Nanobody contacts with a helix and strand of an acyl-CoA thioesterase

The surface covered by the nanobody lay on an acyl-CoA thioesterase from Alphaproteobacteria, where a helix bearing polar side chains ran beside a largely hydrophobic β-strand, with a tryptophan-rich patch between them. All structures and outcomes were computed rather than measured, so every effect on binding is a prediction.

Target sequence: MTALATSFETAFLHTQAVEEDDIDFMGHVNNLVYLRWAGEMAERHWQAVASDDLQAAGLWVVLRHEIDYLRELKRGEEVELRTWVDPVKGVRCPRHVDIRKAGADKPSARVLTTWTFIDAETHRPKRLPPEMKALFGM

Starting nanobody sequence: QVQLQESGGGLVQPGGSLRLSCAASGDVVKIKLMGWYRQSPGKQRELVATITSSGFIDHVYSVKGRFTISRENAKNAWYLQMNSLKPEDTGVYYCHAVLSRSVHSWGQGTQVTVSS

Co-folded model of the target and the binder:
Amino acid sequence: MTALATSFETAFLHTQAVEEDDIDFMGHVNNLVYLRWAGEMAERHWQAVASDDLQAAGLWVVLRHEIDYLRELKRGEEVELRTWVDPVKGVRCPRHVDIRKAGADKPSARVLTTWTFIDAETHRPKRLPPEMKALFGM
Amino acid sequence: QVQLQESGGGLVQPGGSLRLSCAASGDVVKIKLMGWYRQSPGKQRELVATITSSGFIDHVYSVKGRFTISRENAKNAWYLQMNSLKPEDTGVYYCHAVLSRSVHSWGQGTQVTVSS
Repeated sequence: MTALATSFETAFLHTQAVEEDDIDFMGHVNNLVYLRWAGEMAERHWQAVASDDLQAAGLWVVLRHEIDYLRELKRGEEVELRTWVDPVKGVRCPRHVDIRKAGADKPSARVLTTWTFIDAETHRPKRLPPEMKALFGM
Repeated sequence: QVQLQESGGGLVQPGGSLRLSCAASGDVVKIKLMGWYRQSPGKQRELVATITSSGFIDHVYSVKGRFTISRENAKNAWYLQMNSLKPEDTGVYYCHAVLSRSVHSWGQGTQVTVSS
């Protein structure tokens, strides 16, 4: 079992094209699309690392999104999406997503989402089991 | 292809609660995301909450803390628990299943009316 990525340098990477449904009337990626991509990155990363048992045991709920809109992305561009996590703070699990044009040295957007893990049946906050703490490098 | 049936709507006073249900049949294992939407009179249908098949949940700001989306895999059912209801929550509530970017289904809707 591989741990979750914990830095930009070791981030979980996904590359995709800007699609027509992502584009506003100005030909640029819609601001809300960045948040959708960030959520999809959290899901991909979790699915790639967490066991089936761990994925069945709980649900991830968004508590807060923070996003910096830095540079536009345009029709036809390839996008690099990188995600990593910070150490868990109580029940709060911070996740970063860096979104940039492929090959760029500067981001188009930076997203910080605070997630919490809840029990799938009771929906109450769940104490992180030892195997889950290990995934966060703890 | 999936078929969706909502239930649980009704008339309730402000501050009250309702639990909506969405029963799914057909290719249910292919559902990647289930959402609840609502449509108030004279307005466009708007997203309320989503849950992915991998268990990632998001609620829109206006209902956060009051509404909770959930699922019961054994029954192929999804729920929207609505607490502290306000008159502005009045509308028709729809469940929406996404199987792929181009394949999705809507339920027929259930009416929720919040009034004194």

Residues were numbered sequentially along each chain, not by an antibody scheme. In the starting design, CDR2 supplied most of the interface. Its Thr52 and Ser54 hydrogen-bonded to target Glu43, Phe56 lay against the tryptophan patch, and the backbones of Gly55 and Ile57 paired with the target strand at Trp60 and Val62. Binder Asp58 and framework Lys64 also met that strand, while Arg101 of CDR3 touched target Glu19. Each mutant was made from and compared with the incumbent, the best design up to that point.

1. Glutamine in place of Ser54 weakened predicted binding. The serine had hydrogen-bonded to target Glu43 and rested against Gln47, whereas the mutant could not be placed on the target with confidence. Glutamine can also form hydrogen bonds, so its greater length may have been the difficulty this close to the helix.

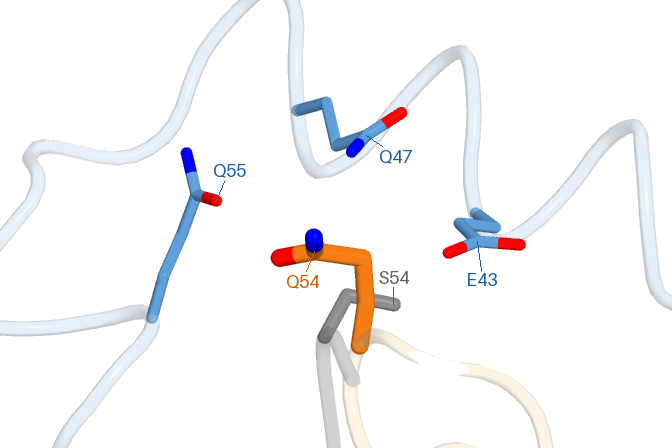
Glutamine in place of binder Ser54, with the old side chain gray, the new one orange, and target Glu43, Gln47 and Gln55 blue. Each close-up shows one of several predicted models, with close polar atoms joined by dashes; the text counts only contacts that most of the models share.

2. With aspartate in place of Ile51, the mutant was inferior by the score. This CDR2 isoleucine had made no steady target contact, yet the modelled complex became uncertain without it. An indirect effect was plausible, such as a charge disturbing the hydrophobic packing that supported the loop.

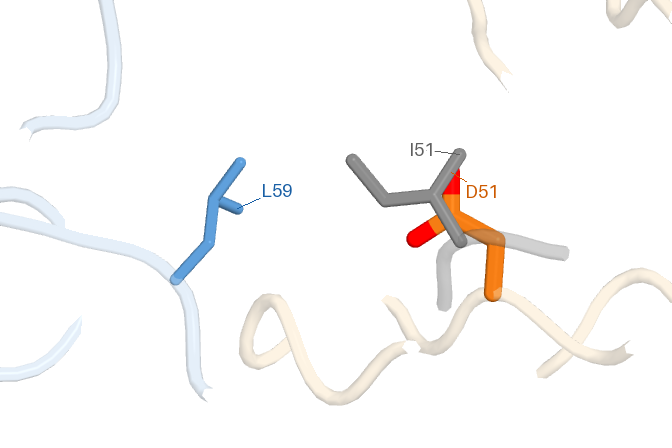
Aspartate in place of binder Ile51, shown with target Leu59.

3. Asparagine in place of Asp58, together with valine in place of Arg101, gave weaker predicted binding. The original residues had touched target Val62 and Glu19, respectively, and no reliable arrangement emerged for the mutant. Each change removed a charge, but their effects could not be separated.

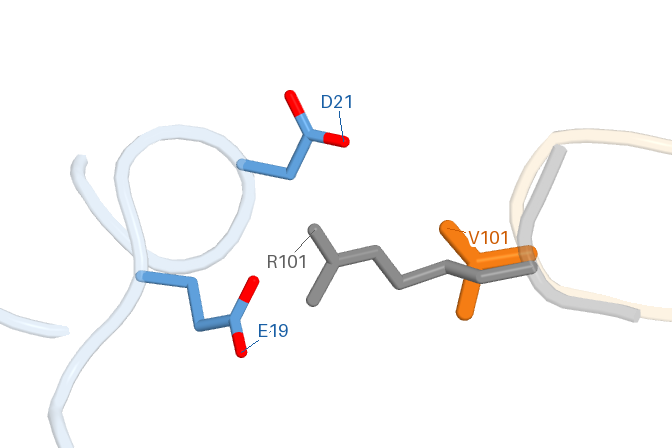
Valine in place of binder Arg101, overlaid on the earlier pose with target Glu19 and Asp21.

4. Glycine in place of Ser54 and leucine in place of Gly55 left predicted binding about the same. Gly54 held target Glu43 through a backbone hydrogen bond but lacked the serine's packing. Leu55 kept the backbone bond to target Trp60 and added contact with Leu59, while binder Arg101 gained a bond to the backbone of target Ala17. Gains and losses may have cancelled, and the starting design remained the incumbent.

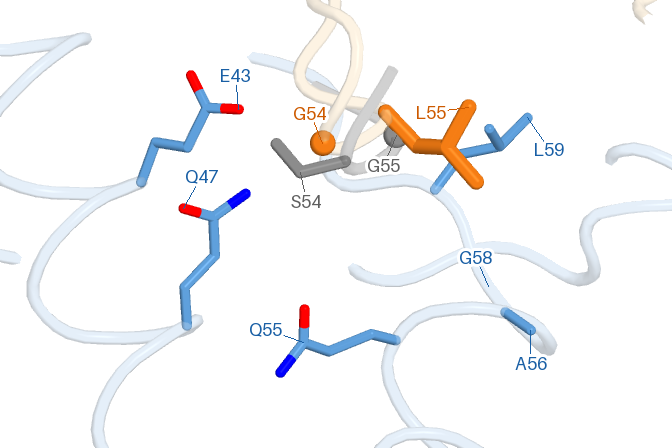
Glycine and leucine in place of binder Ser54 and Gly55, with target Glu43, Gln47 and Leu59.

5. Alanine in place of Phe56 proved inferior by the score. The ring had packed against target Ala42, Glu43, Trp46, Trp60 and Trp115, spanning helix and strand. A methyl group could cover little of that largely nonpolar surface, which probably explained why the mutant had no well-defined position on the target.

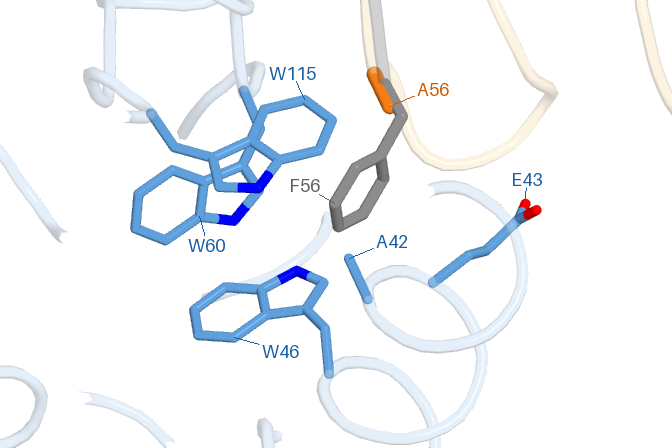
Alanine in place of binder Phe56, overlaid on the earlier pose with target Ala42, Glu43, Trp46, Trp60 and Trp115.

6. Methionine in place of Asp58 made predicted binding weaker. The aspartate had rested on target Val62, so a hydrophobic replacement might have seemed suitable, but the modelled complex lost its definition. Contact with a valine evidently did not capture everything this short, charged side chain contributed.

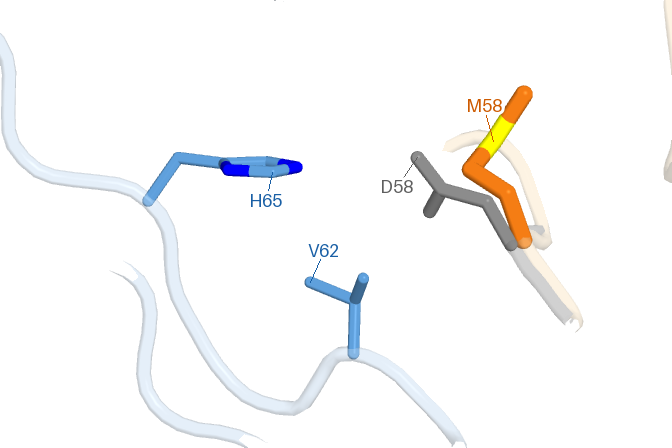
Methionine in place of binder Asp58, overlaid on the earlier pose with target Val62 and His65.

7. The mutant with isoleucine in place of Ser54 and tyrosine in place of Phe56 was inferior by the score. It yielded no dependable structure of the complex. One change removed a hydroxyl that had bonded to target Glu43, and the other added a hydroxyl to the ring facing the tryptophan patch. Either could have been responsible.

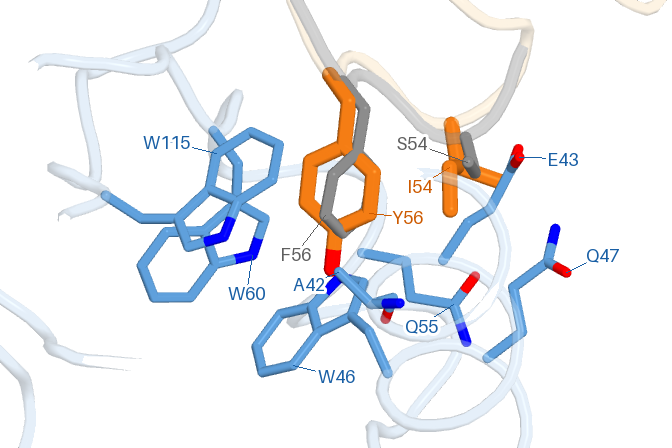
Isoleucine and tyrosine in place of binder Ser54 and Phe56, overlaid on the earlier pose with target Glu43, Trp46, Gln47, Trp60 and Trp115.

8. Combining glutamate in place of Ile51 with leucine in place of Asp58 weakened predicted binding. Only the aspartate had steadily touched the target, at Val62, and the mutant's placement was uncertain. The result echoed the earlier single changes, an acid at position 51 and a hydrophobic residue at 58, without apportioning the loss.

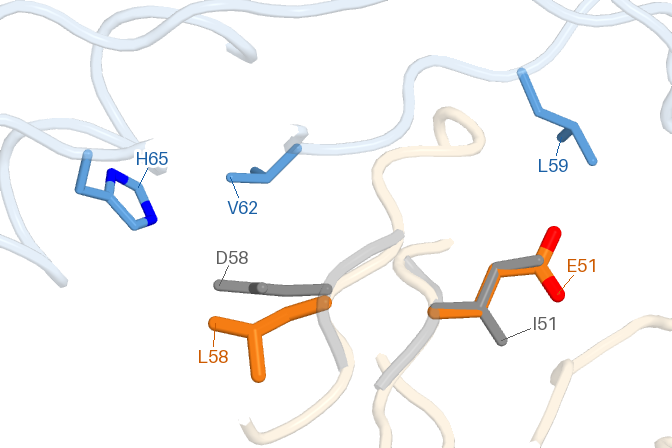
Glutamate and leucine in place of binder Ile51 and Asp58, overlaid on the earlier pose with target Leu59, Val62 and His65.

9. Alanine in place of Asp58 was inferior by the score. Where aspartate had met target Val62, no contacts could now be assigned with confidence. Because a small replacement had fared poorly alongside larger ones, loss of the carboxylate seemed a likelier cause than crowding.

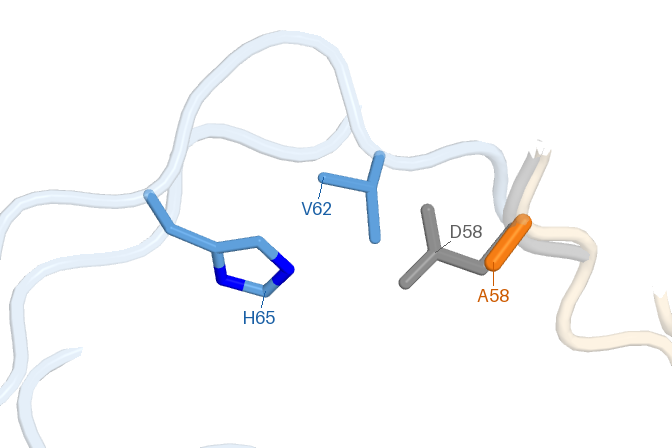
Alanine in place of binder Asp58, overlaid on the earlier pose with target Val62 and His65.

10. With methionine in place of Ile51 and histidine in place of Thr52, predicted binding was weaker. The threonine had packed against and hydrogen-bonded to target Glu43, while the isoleucine had no regular target partner. No convincing complex emerged. A bulky imidazole might have fitted poorly beside the helix, although the methionine could also have contributed.

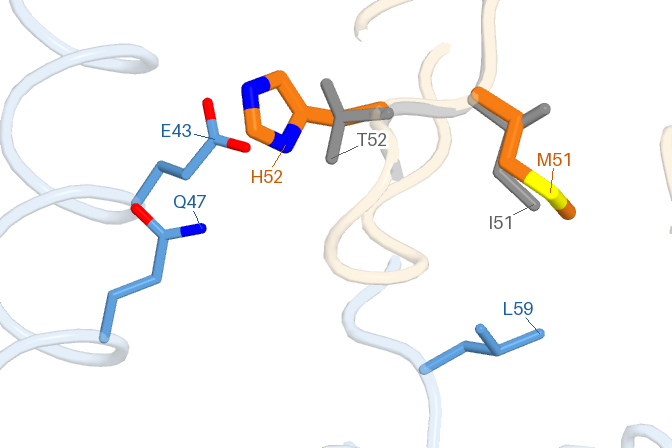
Methionine and histidine in place of binder Ile51 and Thr52, overlaid on the earlier pose with target Glu43, Gln47 and Leu59.

11. Aspartate in place of Gly55 gave weaker predicted binding. The glycine had bonded to the backbone of target Trp60, and the mutant's orientation was unresolved. Since leucine had been accommodated here in mutant 4, the problem may have been a charge near hydrophobic target Leu59. The starting design was still the incumbent.

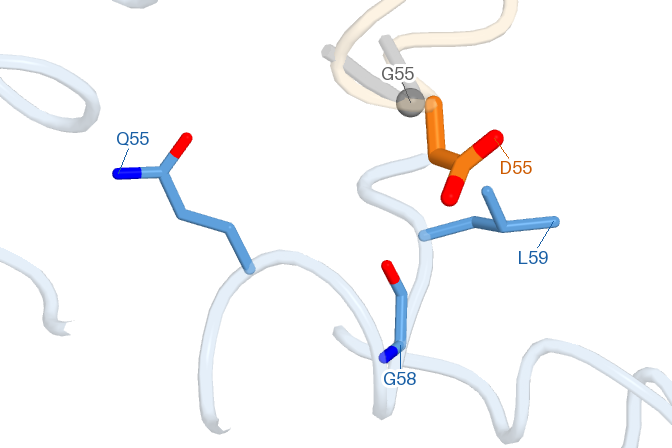
Aspartate in place of binder Gly55, overlaid on the earlier pose with target Gln55, Gly58 and Leu59.

12. Arginine in place of Val98 made predicted binding far stronger, and this mutant became the incumbent. The CDR3 valine had lacked a consistent target contact, whereas the arginine lay against target Arg36. Like charges ordinarily repel, and although guanidinium groups can stack, this contact did not readily explain so large a gain. Binder Arg101 also gained packing against target Gln16 and a hydrogen bond to the Ala17 backbone, suggesting that CDR3 as a whole was better seated.

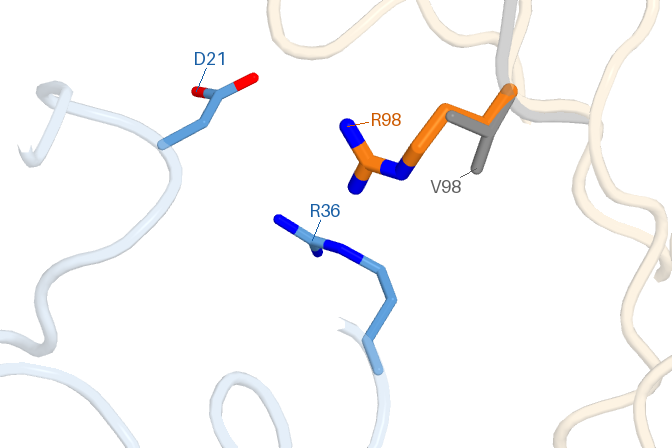
Arginine in place of binder Val98, with the old binder overlaid on the new pose beside target Asp21 and Arg36.

13. Asparagine in place of Ser53 and histidine in place of Asp58 produced a mutant far inferior by the score. In the incumbent, Ser53 only grazed target Glu43, but Asp58 packed against target Val62 and His65 and hydrogen-bonded to the latter. The mutant could not be positioned reliably. Loss of that bond was a plausible cause, though the change at 53 was never tested alone.

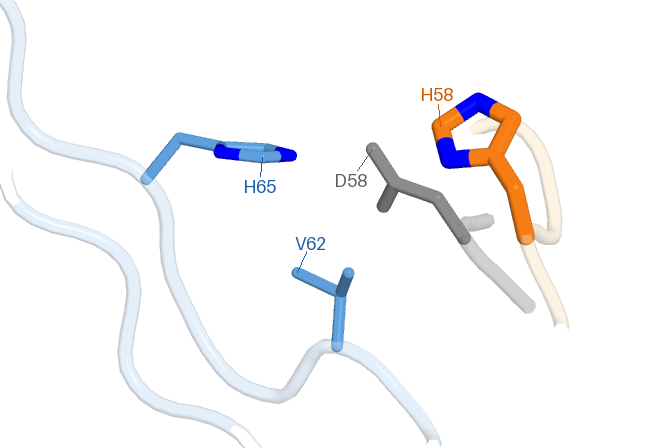
Histidine in place of binder Asp58, with target Val62 and His65.

14. With tyrosine in place of Ser54, predicted binding was far weaker. Tyrosine kept the backbone bond to target Glu43 and the packing against Glu43 and Gln47, but its side-chain hydrogen bond went to Gln47 instead of Glu43. Such similar contacts hardly accounted for the size of the loss, which may have reflected the cost of fitting a large ring against the helix.

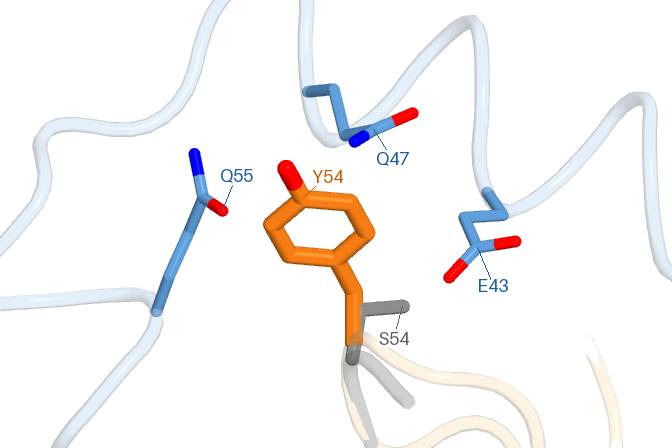
Tyrosine in place of binder Ser54, with target Glu43, Gln47 and Gln55.

15. Asparagine in place of Gly55 was about level with the incumbent by the score and was not retained. Like leucine earlier, it preserved the backbone bond to target Trp60 and added contact with Leu59, to no evident benefit. Its tolerance suggested that the similarly sized aspartate had suffered from its charge, although that mutant had lacked Arg98.

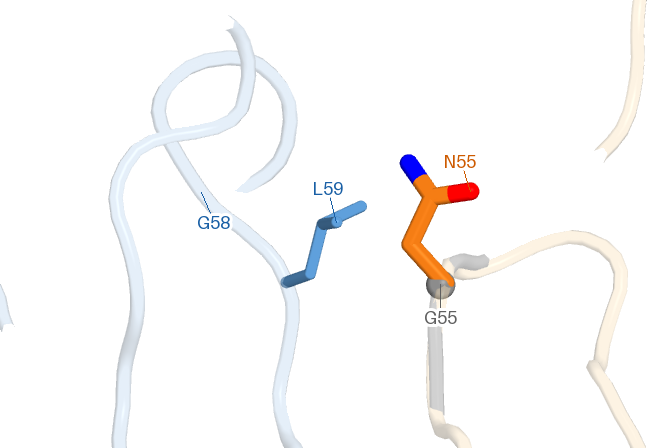
Asparagine in place of binder Gly55, with target Gly58 and Leu59.

16. Tyrosine in place of Ser54, paired with asparagine in place of Gly55, weakened predicted binding. The contacts repeated those of the single mutants, with tyrosine bonding to target Gln47 and asparagine touching target Leu59. Those mutants pointed to tyrosine as the liability, and asparagine at most softened its effect.

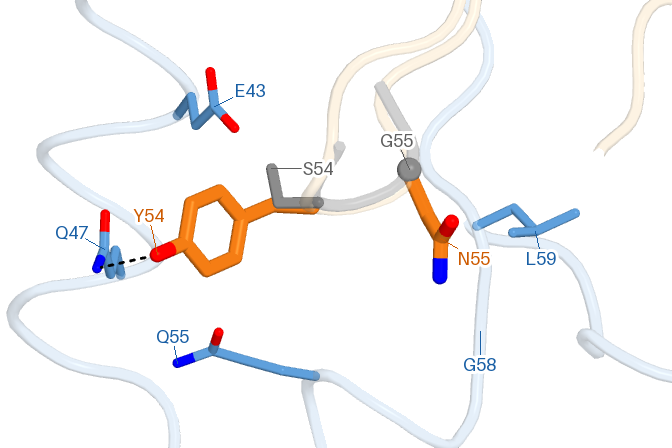
Tyrosine and asparagine in place of binder Ser54 and Gly55, with target Glu43, Gln47 and Leu59.

17. Glycine in place of Ser54 was superior by the score and joined Arg98 in a new incumbent. The serine's side-chain bond and packing disappeared, leaving only the backbone bond to target Glu43. Lost contacts could not themselves explain a gain, but glycine's small size and conformational freedom may have eased the loop against the helix. The same change had brought no net benefit in mutant 4, which also carried Leu55 and lacked Arg98.

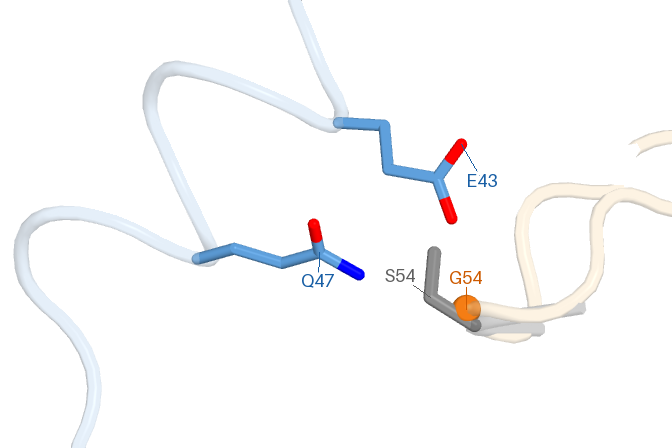
Glycine in place of binder Ser54, with target Glu43 and Gln47.

18. Phenylalanine in place of Leu33 and leucine in place of Phe56 gave stronger predicted binding, and both were retained. In CDR1, Leu33 had touched target Arg36, whereas the new ring lay along the helix on Gly39, Glu40 and Glu43. Leu56 gave up target Glu43 but kept Ala42 and the tryptophans. Binder Ser53 gained a hydrogen bond to target Glu43, and the backbone of binder Gly54 gained one to target Trp46. The pair may have improved the fit to the helix, but neither change could be credited alone.

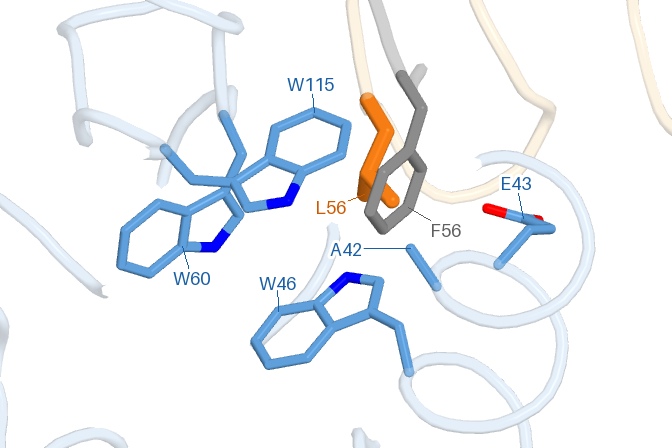
Leucine in place of binder Phe56, with target Ala42, Glu43, Trp46, Trp60 and Trp115.

Mutant 18 was the best design overall, carrying Phe33, Gly54, Leu56 and Arg98. Its interface was modelled with confidence, and its predicted binding was far stronger than that of the starting nanobody.

Final nanobody sequence: QVQLQESGGGLVQPGGSLRLSCAASGDVVKIKFMGWYRQSPGKQRELVATITSGGLIDHVYSVKGRFTISRENAKNAWYLQMNSLKPEDTGVYYCHARLSRSVHSWGQGTQVTVSS

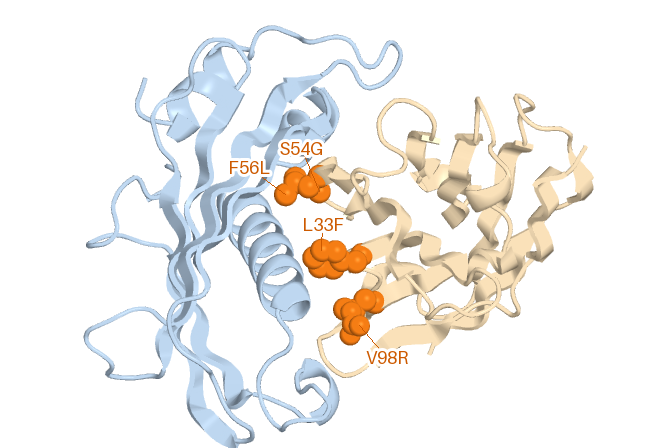
The whole final complex, with the target pale blue, the binder pale orange, and side chains differing from the start as orange spheres.

Taken together, the predictions favored a binder whose CDR2 backbone paired with target Trp60 and Val62 through positions 55 and 57, with Lys64 bonding to the same strand. The tryptophan patch called for a substantial hydrophobic side chain at binder position 56, either phenylalanine or, alongside Phe33, leucine. Facing target Glu43 and Gln47, the favored design kept small hydroxyl residues at 52 and 53 and used glycine at 54, while aspartate at 58 met target His65. In CDR3, arginine at 98 brought the one large predicted gain despite lying beside target Arg36, and Arg101 ultimately formed salt bridges with target Glu19 and Asp22. The predictions disfavored residues larger than serine at binder position 54, acids at 51 or 55, alanine at 56, and every mutant in which Asp58 was replaced.